A leucine on the surface of a helix, ringed by lysines and other nonpolar side chains, marks the centre of this site on a DDE-type integrase/transposase/recombinase from an unclassified Spiroplasma.

Target sequence: MKPNRVWSTDVTVIKHNHTEKSNLISFIDLATRKVIAYTISDSMTTSVLIKTLLKAIATVSNKKDLKKLIIHSDQGSIYTATEYIEFCRKYKFKISYSAIATPADNAVQESFHARLKCETFYNNYNTQNKIKDIIIIKKYIEFYNTTRVSLKK

Starting minibinder, 70 residues: MEEEAKRKIRKLLRVYLKAYEKGGKVDYDELIKHYLKLVEDVEDEELFYKYASVFVKVLDEIEKIYYARQ

The two are predicted to dock like this:
Amino acid sequence: MKPNRVWSTDVTVIKHNHTEKSNLISFIDLATRKVIAYTISDSMTTSVLIKTLLKAIATVSNKKDLKKLIIHSDQGSIYTATEYIEFCRKYKFKISYSAIATPADNAVQESFHARLKCETFYNNYNTQNKIKDIIIIKKYIEFYNTTRVSLKK
Amino acid sequence: MEEEAKRKIRKLLRVYLKAYEKGGKVDYDELIKHYLKLVEDVEDEELFYKYASVFVKVLDEIEKIYYARQ
């Protein structure tokens, strides 16, 4: 599989303390397994999704690859929202949805989420400070992209 | 034309950044909607990608300022 053919997108919740949480939305290239773009936000809106997709698009050096791009997700409300679907249709990004209870298509995202949480919040560790947690997560994703995914054999 | 649209995108983002620096808030949902409205008539895909790159760079700058003020 070549880069920029299939991107997986998913959301995970990060709890900072009893009252504060963040949503991490990410795009992962299924060929490279790298997180190509992400956003950490208090809200999970279609605007946050489109912002993150724009960040992913900006990383692609050969823009002709985007004409064959498939964006894969579950059928969550943000991924089925009319504004998102119309944005993708206008710019010719194909949308693919996992079928109900189709497990394997999200394995790369699930592995990323599990590793992030295990390696930054080991044994329920967190800073209880939202901003500090977010900074740690940003640094972790840089480490993940340079160290973890380069060992894909 | 394309240079004027780039100037409008940068000007819009500078206004939002200045408001944030003076204690205001950046409404990212509204900012995204303004951006999408600004580029809605862009039919050339290569031009669209150039505008997206400029927009993302300025969004990255606003984010850096936010976390540095912490």
């Amino acid at each position: 599989m070549k880069p920029n053919r299939v991107w997986s997108t998913d959301v995970t919740v990060i709890k900072h303390n009893h009252t504060e949480k963040s949503n991490l939305i990410s795009f992962i290239d299924l060929a490279t397994r790298k997180v190509i773009a992400y956003t950490i936000s208090d809200s999970m809106t279609t605007s946050v999704l489109i912002k993150t997709l724009l960040k992913a698009i900006a990383t692609v050096s050969n823009k002709k690859d985007l004409k064959k791009l498939i964006i894969h997700s579950d059928q969550g409300s943000i991924y089925t929202a009319t504004e998102y679907i119309e944005f993708c249709r206008k710019y010719k990004f194909k949308i693919s949805y996992s079928a109900i209870a189709t497990p394997a298509d999200n394995a790369v995202q699930e592995s990323f989420h599990a590793r992030l949480k295990c390696e930054t919040f080991y044994n329920n560790y967190n800073t209880q400070n939202k901003i500090k947690d977010i900074i740690i997560i940003k640094k972790y994703i840089e480490f993940y992209n340079t160290t973890r995914v380069s060992l894909k054999k | 034309m394309e240079e004027e649209a780039k100037r409008k995108i940068r000007k819009l983002l500078r206004v939002y950044l200045k408001a944030y620096e003076k204690g205001g808030k950046v409404d990212y949902d509204e900012l995204i909607k303004h951006y999408l409205k600004l580029v809605e008539d862009v039919e050339d895909e290569e031009l669209f990608y150039k505008y997206a790159s400029v927009f993302v760079k300025v969004l990255d700058e606003i984010e850096k300022i936010y976390y540095a003020r912490q």

All structures and binding outcomes here are computed; none is measured. The binder meets the target through its second and third helices. Each mutant is made from, and compared with, the best design so far, called the incumbent.

## Mutant 1

What does S53K/K64A do by adding one lysine to helix 3 and removing another?

Prediction: The pair is predicted to be neutral and is not kept. Binder S53 only grazes target A58, while K53 rests against it, and binder E46 gains contact with target K63. Position 64 has no lasting partner either way. Extra contact need not improve a design.

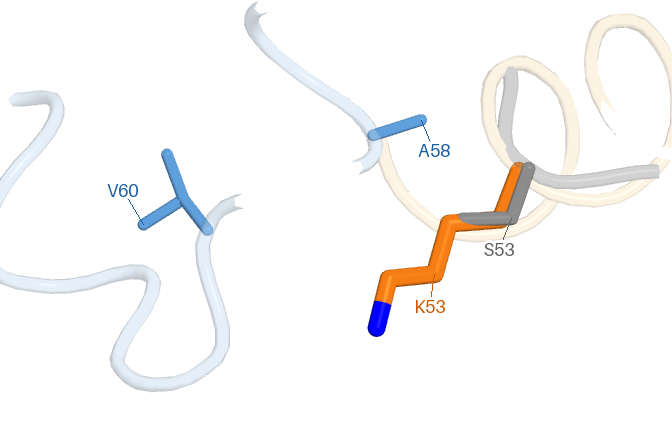
S53K beside target A58 and V60, with the old side chain gray, the new one orange and target residues blue. Only one of the repeated predictions is pictured each time, with dashes for its possible hydrogen bonds; the discussion ignores those that don't recur across predictions.

## Mutant 2

How does F48V, a smaller nonpolar residue in helix 3, fare?

Prediction: Predicted affinity falls steeply. Binder F48 lies against target F87 and Y91, and the mutant cannot be placed reliably. Valine is probably too short to fill this aromatic patch.

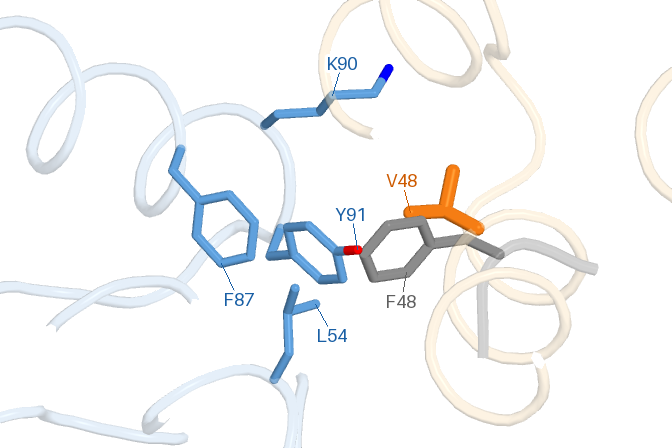
F48V with target L54, F87, K90 and Y91.

## Mutant 3

What follows when K33Q removes a charge from helix 2?

Prediction: This is predicted to be harmless, with no gain, so the incumbent stays. Binder K33 brushes target S47 and E83, and glutamine hydrogen-bonds to both. Such bonds may merely replace those made with water.

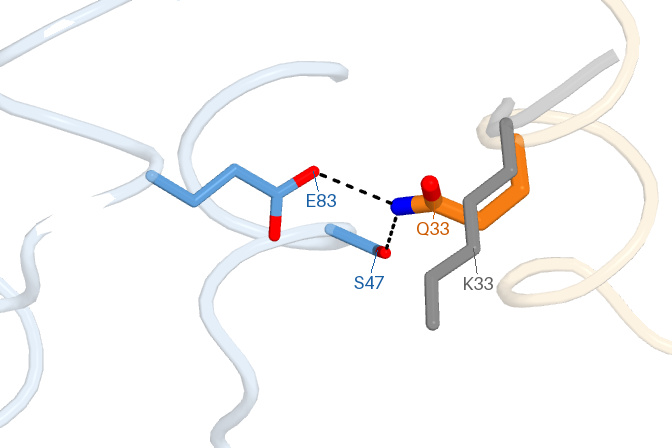
K33Q near target S47 and E83.

## Mutant 4

Late in helix 3, what is the effect of Y67R?

Prediction: It is predicted to be severely deleterious. Binder Y67 sits on target I131, I134 and K138; with arginine, the binding arrangement becomes uncertain. A positive charge likely suits neither the isoleucines nor the lysine.

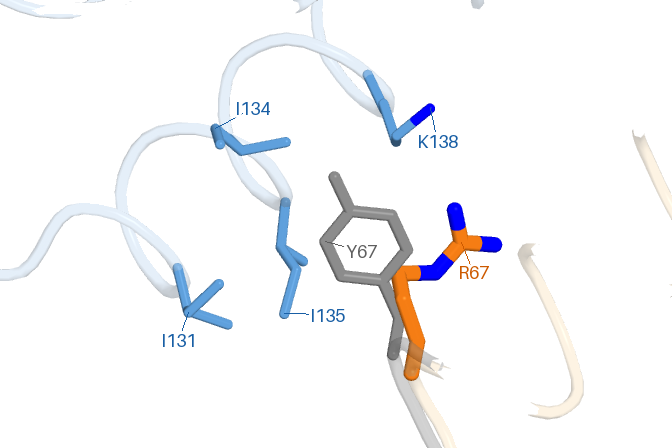
Y67R laid onto the incumbent's pose, with target I131, I134, I135 and K138.

## Mutant 5

What happens when D29A trims an aspartate in helix 2?

Prediction: The replacement is expected to reduce affinity. Binder D29 hydrogen-bonds to target T45 and leans on S47. Alanine only skims S47, and its inability to form that bond plausibly explains the loss.

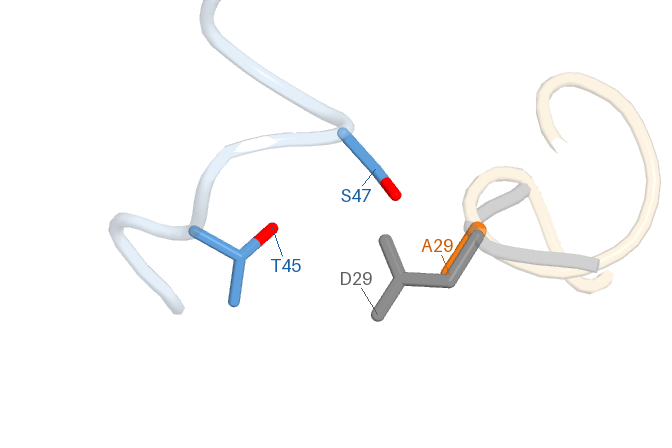
D29A beside target T45 and S47.

## Mutant 6

How does a nonpolar replacement in helix 2, K33M, compare?

Prediction: Predicted affinity falls. Methionine keeps the lysine's faint contact with target S47 but not with E83, and elsewhere binder E45 loses its salt bridge to target K67. Since glutamine is tolerated, polarity may matter more here than charge.

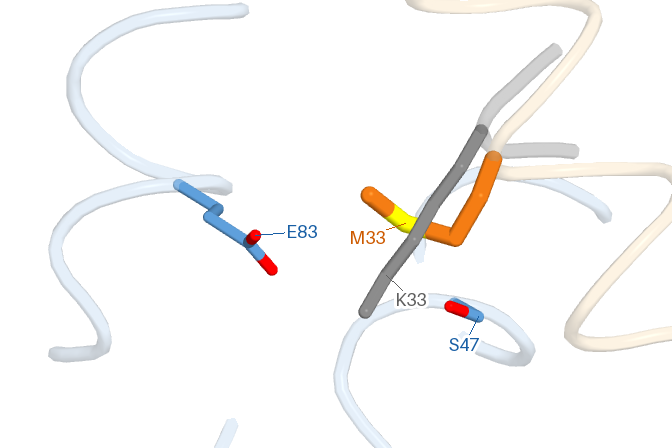
K33M with target S47 and E83.

## Mutant 7

What comes of E40D/S53P, which shortens a loop side chain and puts proline in helix 3?

Prediction: Together they are predicted to be very harmful. In the incumbent, binder E40 makes a backbone hydrogen bond with target K90, and S53 grazes target A58. The mutant has no dependable placement. Proline disrupts helices and is the likelier cause, though neither replacement is tested alone.

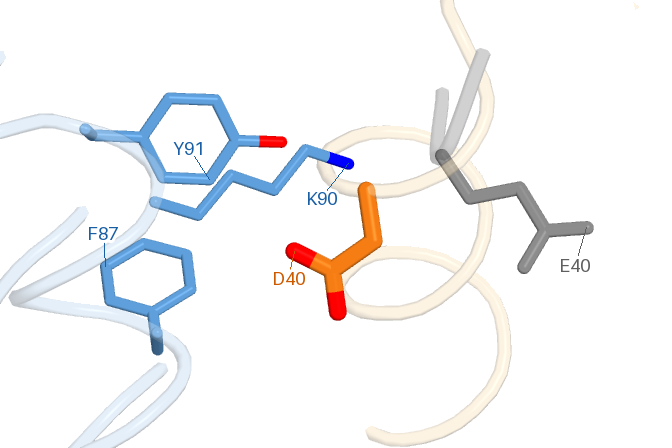
E40D laid onto the incumbent's pose, near target F87, K90 and Y91.

## Mutant 8

Y28W/E40R enlarges a ring in helix 2 and reverses a loop charge: what results?

Prediction: Predicted affinity holds about level, and the incumbent remains. Either ring only brushes target K51. Binder R40 retains the backbone hydrogen bond with target K90, a link that apparently needs no acidic side chain.

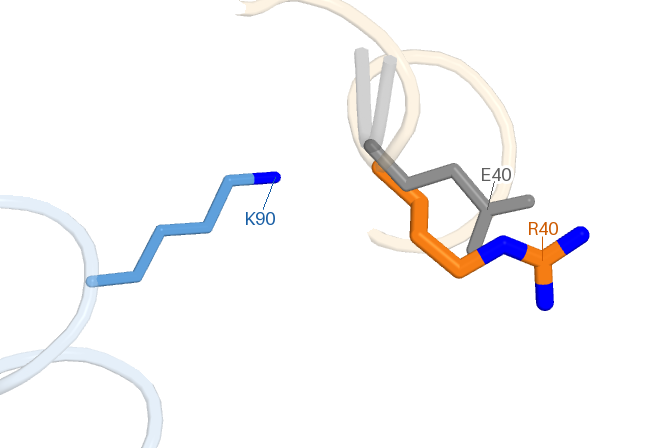
E40R next to target K90.

## Mutant 9

How does the design respond to L36A in helix 2?

Prediction: This is expected to reduce affinity greatly. Binder L36 nestles against target I50 and F87, and alanine leaves no convincing complex. A methyl group probably cannot cover this nonpolar surface.

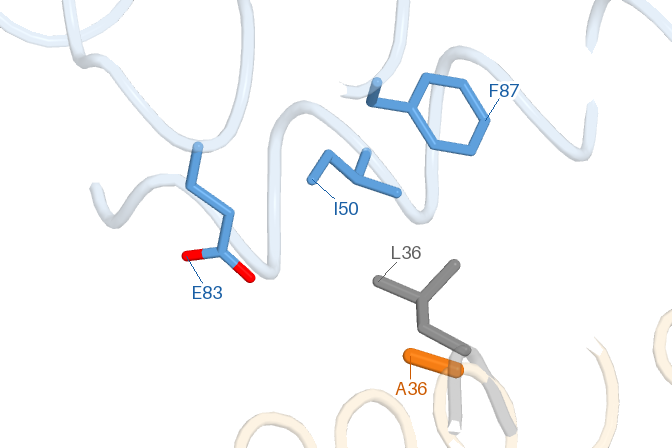
L36A laid onto the incumbent's pose, with target I50, E83 and F87.

## Mutant 10

What does an amide in helix 3, A52N, do?

Prediction: Predicted affinity rises, and this mutant becomes the incumbent. Binder A52 hardly reaches target L54, the central leucine. Asparagine presses against it and hydrogen-bonds to its backbone, which may explain the gain: even a nonpolar residue offers polar main-chain atoms. Binder F48 also picks up target L54, while binder L59 loses target K51.

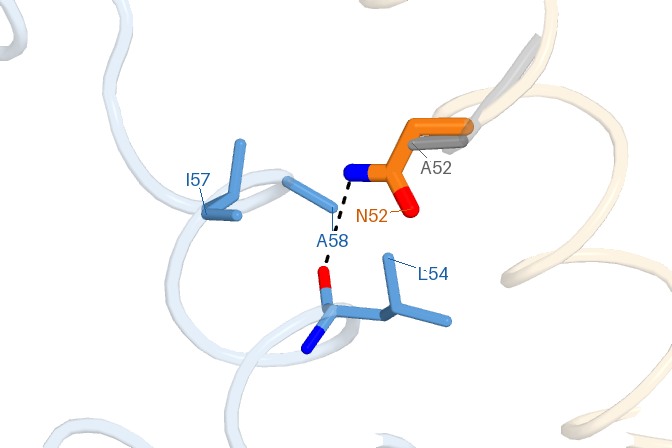
A52N with target L54, I57 and A58.

## Mutant 11

In helix 2, what if D29L trades an acid for a hydrocarbon of similar shape?

Prediction: The trade is predicted to be highly deleterious. Binder D29 touches target T45 and S47 and hydrogen-bonds to the threonine; with leucine, the pose is unresolved. Like alanine, leucine cannot make the bond, and its bulk may add a penalty in this polar spot.

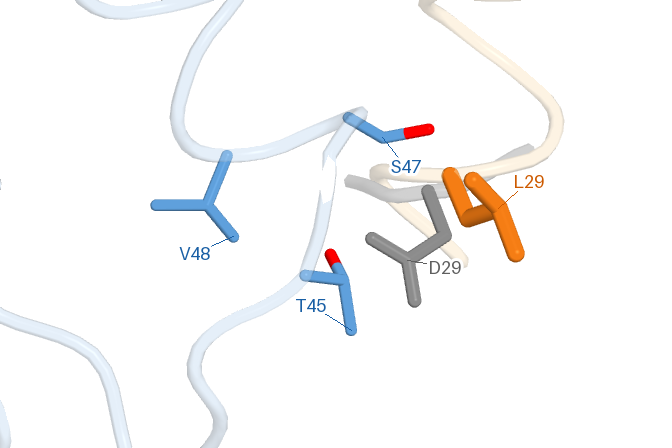
D29L beside target T45, S47 and V48.

## Mutant 12

How does K33L/Q70N, in helix 2 and at the binder's tail, turn out?

Prediction: The combination is predicted to be harmful. Binder position 33 still grazes target S47, position 70 still meets target I131, and binder L59 regains target K51, so the contacts do not explain it. The result echoes K33M, but Q70N could contribute.

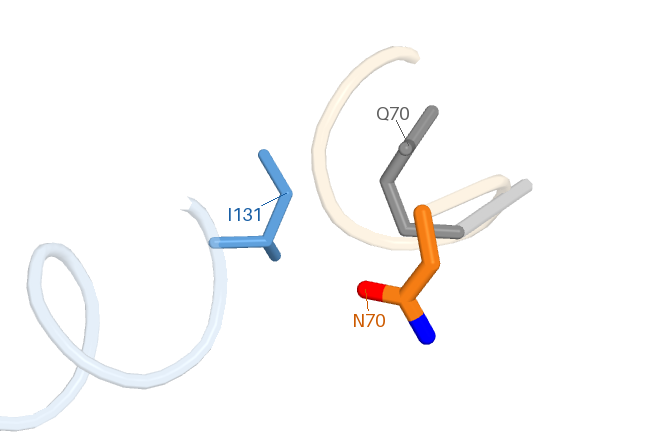
Q70N next to target I131.

## Mutant 13

What does I32E do by bringing a charge into helix 2?

Prediction: Predicted affinity falls sharply. Binder I32 fits against target S47, I50 and K51, whereas the mutant finds no trustworthy fit. Burying a carboxylate probably costs more than the nearby lysine can repay.

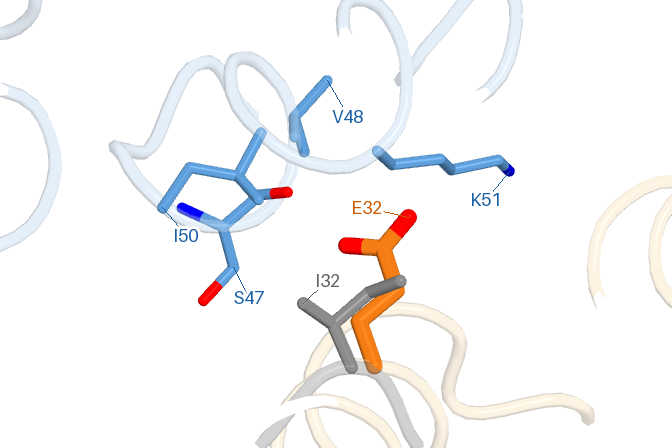
I32E among target S47, V48, I50 and K51.

## Mutant 14

What happens when E45Y/E63W turns two helix 3 glutamates aromatic?

Prediction: The pair is expected to reduce affinity drastically. Binder E45 and E63 form salt bridges with target K67 and K138, respectively, and the mutant cannot be positioned with confidence. Lost charge pairing or added bulk, at either position, could be responsible.

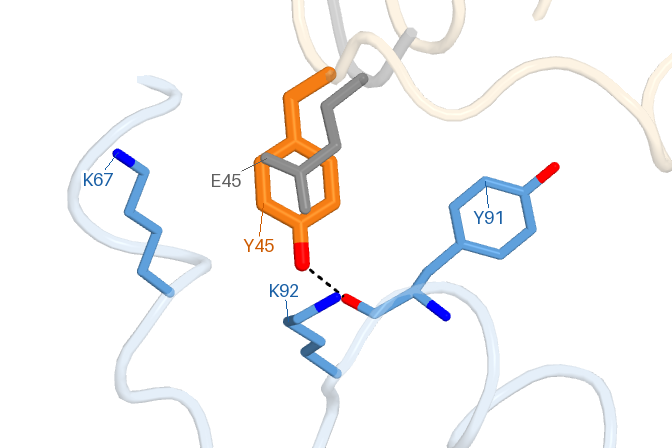
E45Y with target K67, Y91 and K92.

## Mutant 15

How does A5M/E45L, in helices 1 and 3, fare?

Prediction: It is predicted to be beneficial, and both replacements enter the incumbent. Binder position 45 gives up its salt bridge with target K67 and, as leucine, settles against target Y91 and K92. Leucine suits an aromatic ring and a lysine's hydrocarbon stem. Position 5 makes no persistent target contact before or after, so E45L seems the likelier contributor, though it is not isolated.

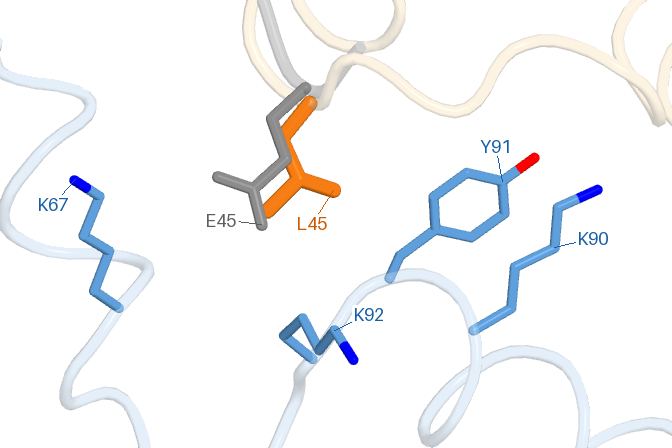
E45L near target K67, K90, Y91 and K92.

## Mutant 16

What follows from Y28T/E46D, which shrinks side chains in helices 2 and 3?

Prediction: The change is predicted to be neutral and is not carried forward. Binder Y28 rests on target K51 in this incumbent, and threonine reaches both V48 and K51. Binder D46 loses the glutamate's slight contact with target K63. Both positions appear fairly tolerant.

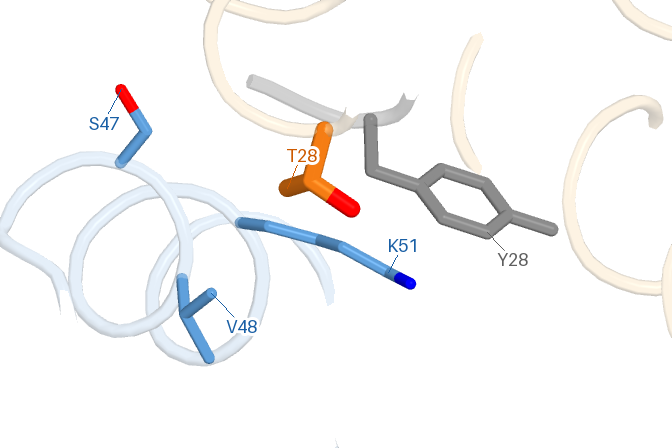
Y28T beside target S47, V48 and K51.

## Mutant 17

What is the effect of I32V/E43Y, in helix 2 and the following loop?

Prediction: The pair is expected to enhance affinity and gives a new incumbent. Binder V32 keeps target S47 and K51 but lets go of I50. Where binder E43 has no stable partner, tyrosine lies against target K90. Binder V39 and V42 gain backbone hydrogen bonds with target K90 and Y91, respectively, and binder F48 reaches target I57. A better seated loop may explain the gain, but neither replacement can be credited alone.

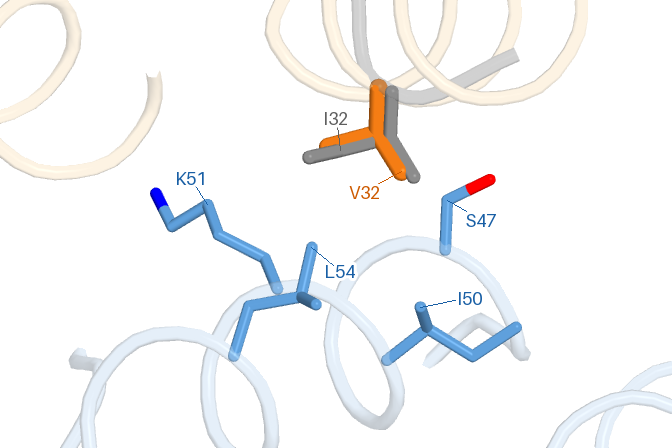
I32V with target S47, I50, K51 and L54.

## What this target wants

The overall best design carries A5M/I32V/E43Y/E45L/A52N. Its interface is confidently modelled, and it is predicted to be far better than the start.

Final sequence: MEEEMKRKIRKLLRVYLKAYEKGGKVDYDELVKHYLKLVEDVYDLELFYKYNSVFVKVLDEIEKIYYARQ

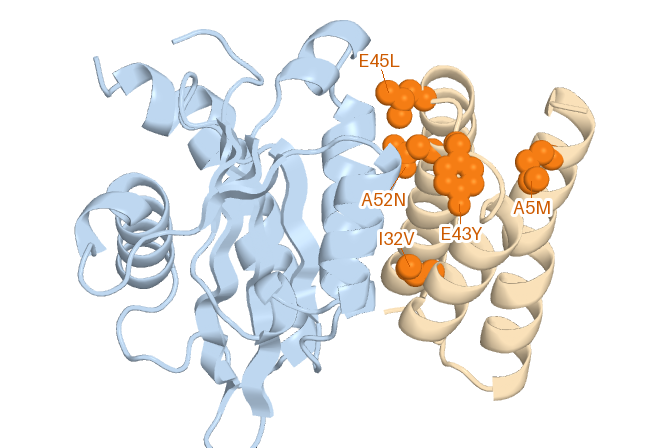
The final complex, with the target pale blue, the binder pale orange and side chains that differ from the start as orange spheres.

The predictions favor large nonpolar side chains at binder L36, against target I50 and F87, and at binder F48, among target L54, I57, F87, Y91 and F93. They also favor aromatic binder Y67 beside target I134 and K138, and a branched nonpolar residue at binder position 32. Binder Y35, F55 and V56 surround target L54, though none is varied.

Polar groups are favored where they have a specific partner: binder D29 with target T45, and binder N52 with the backbone of target L54. Position 33 seems best kept polar. Binder Y43 and L45 appear to suit target K90 through K92, although each arrives with a second replacement.

The predictions argue against shrinking binder L36 or F48, putting glutamate at 32 or arginine at 67, and making 29 nonpolar. Less certainly, they disfavor proline within helix 3 and giving up the salt bridge from binder E63 to target K138.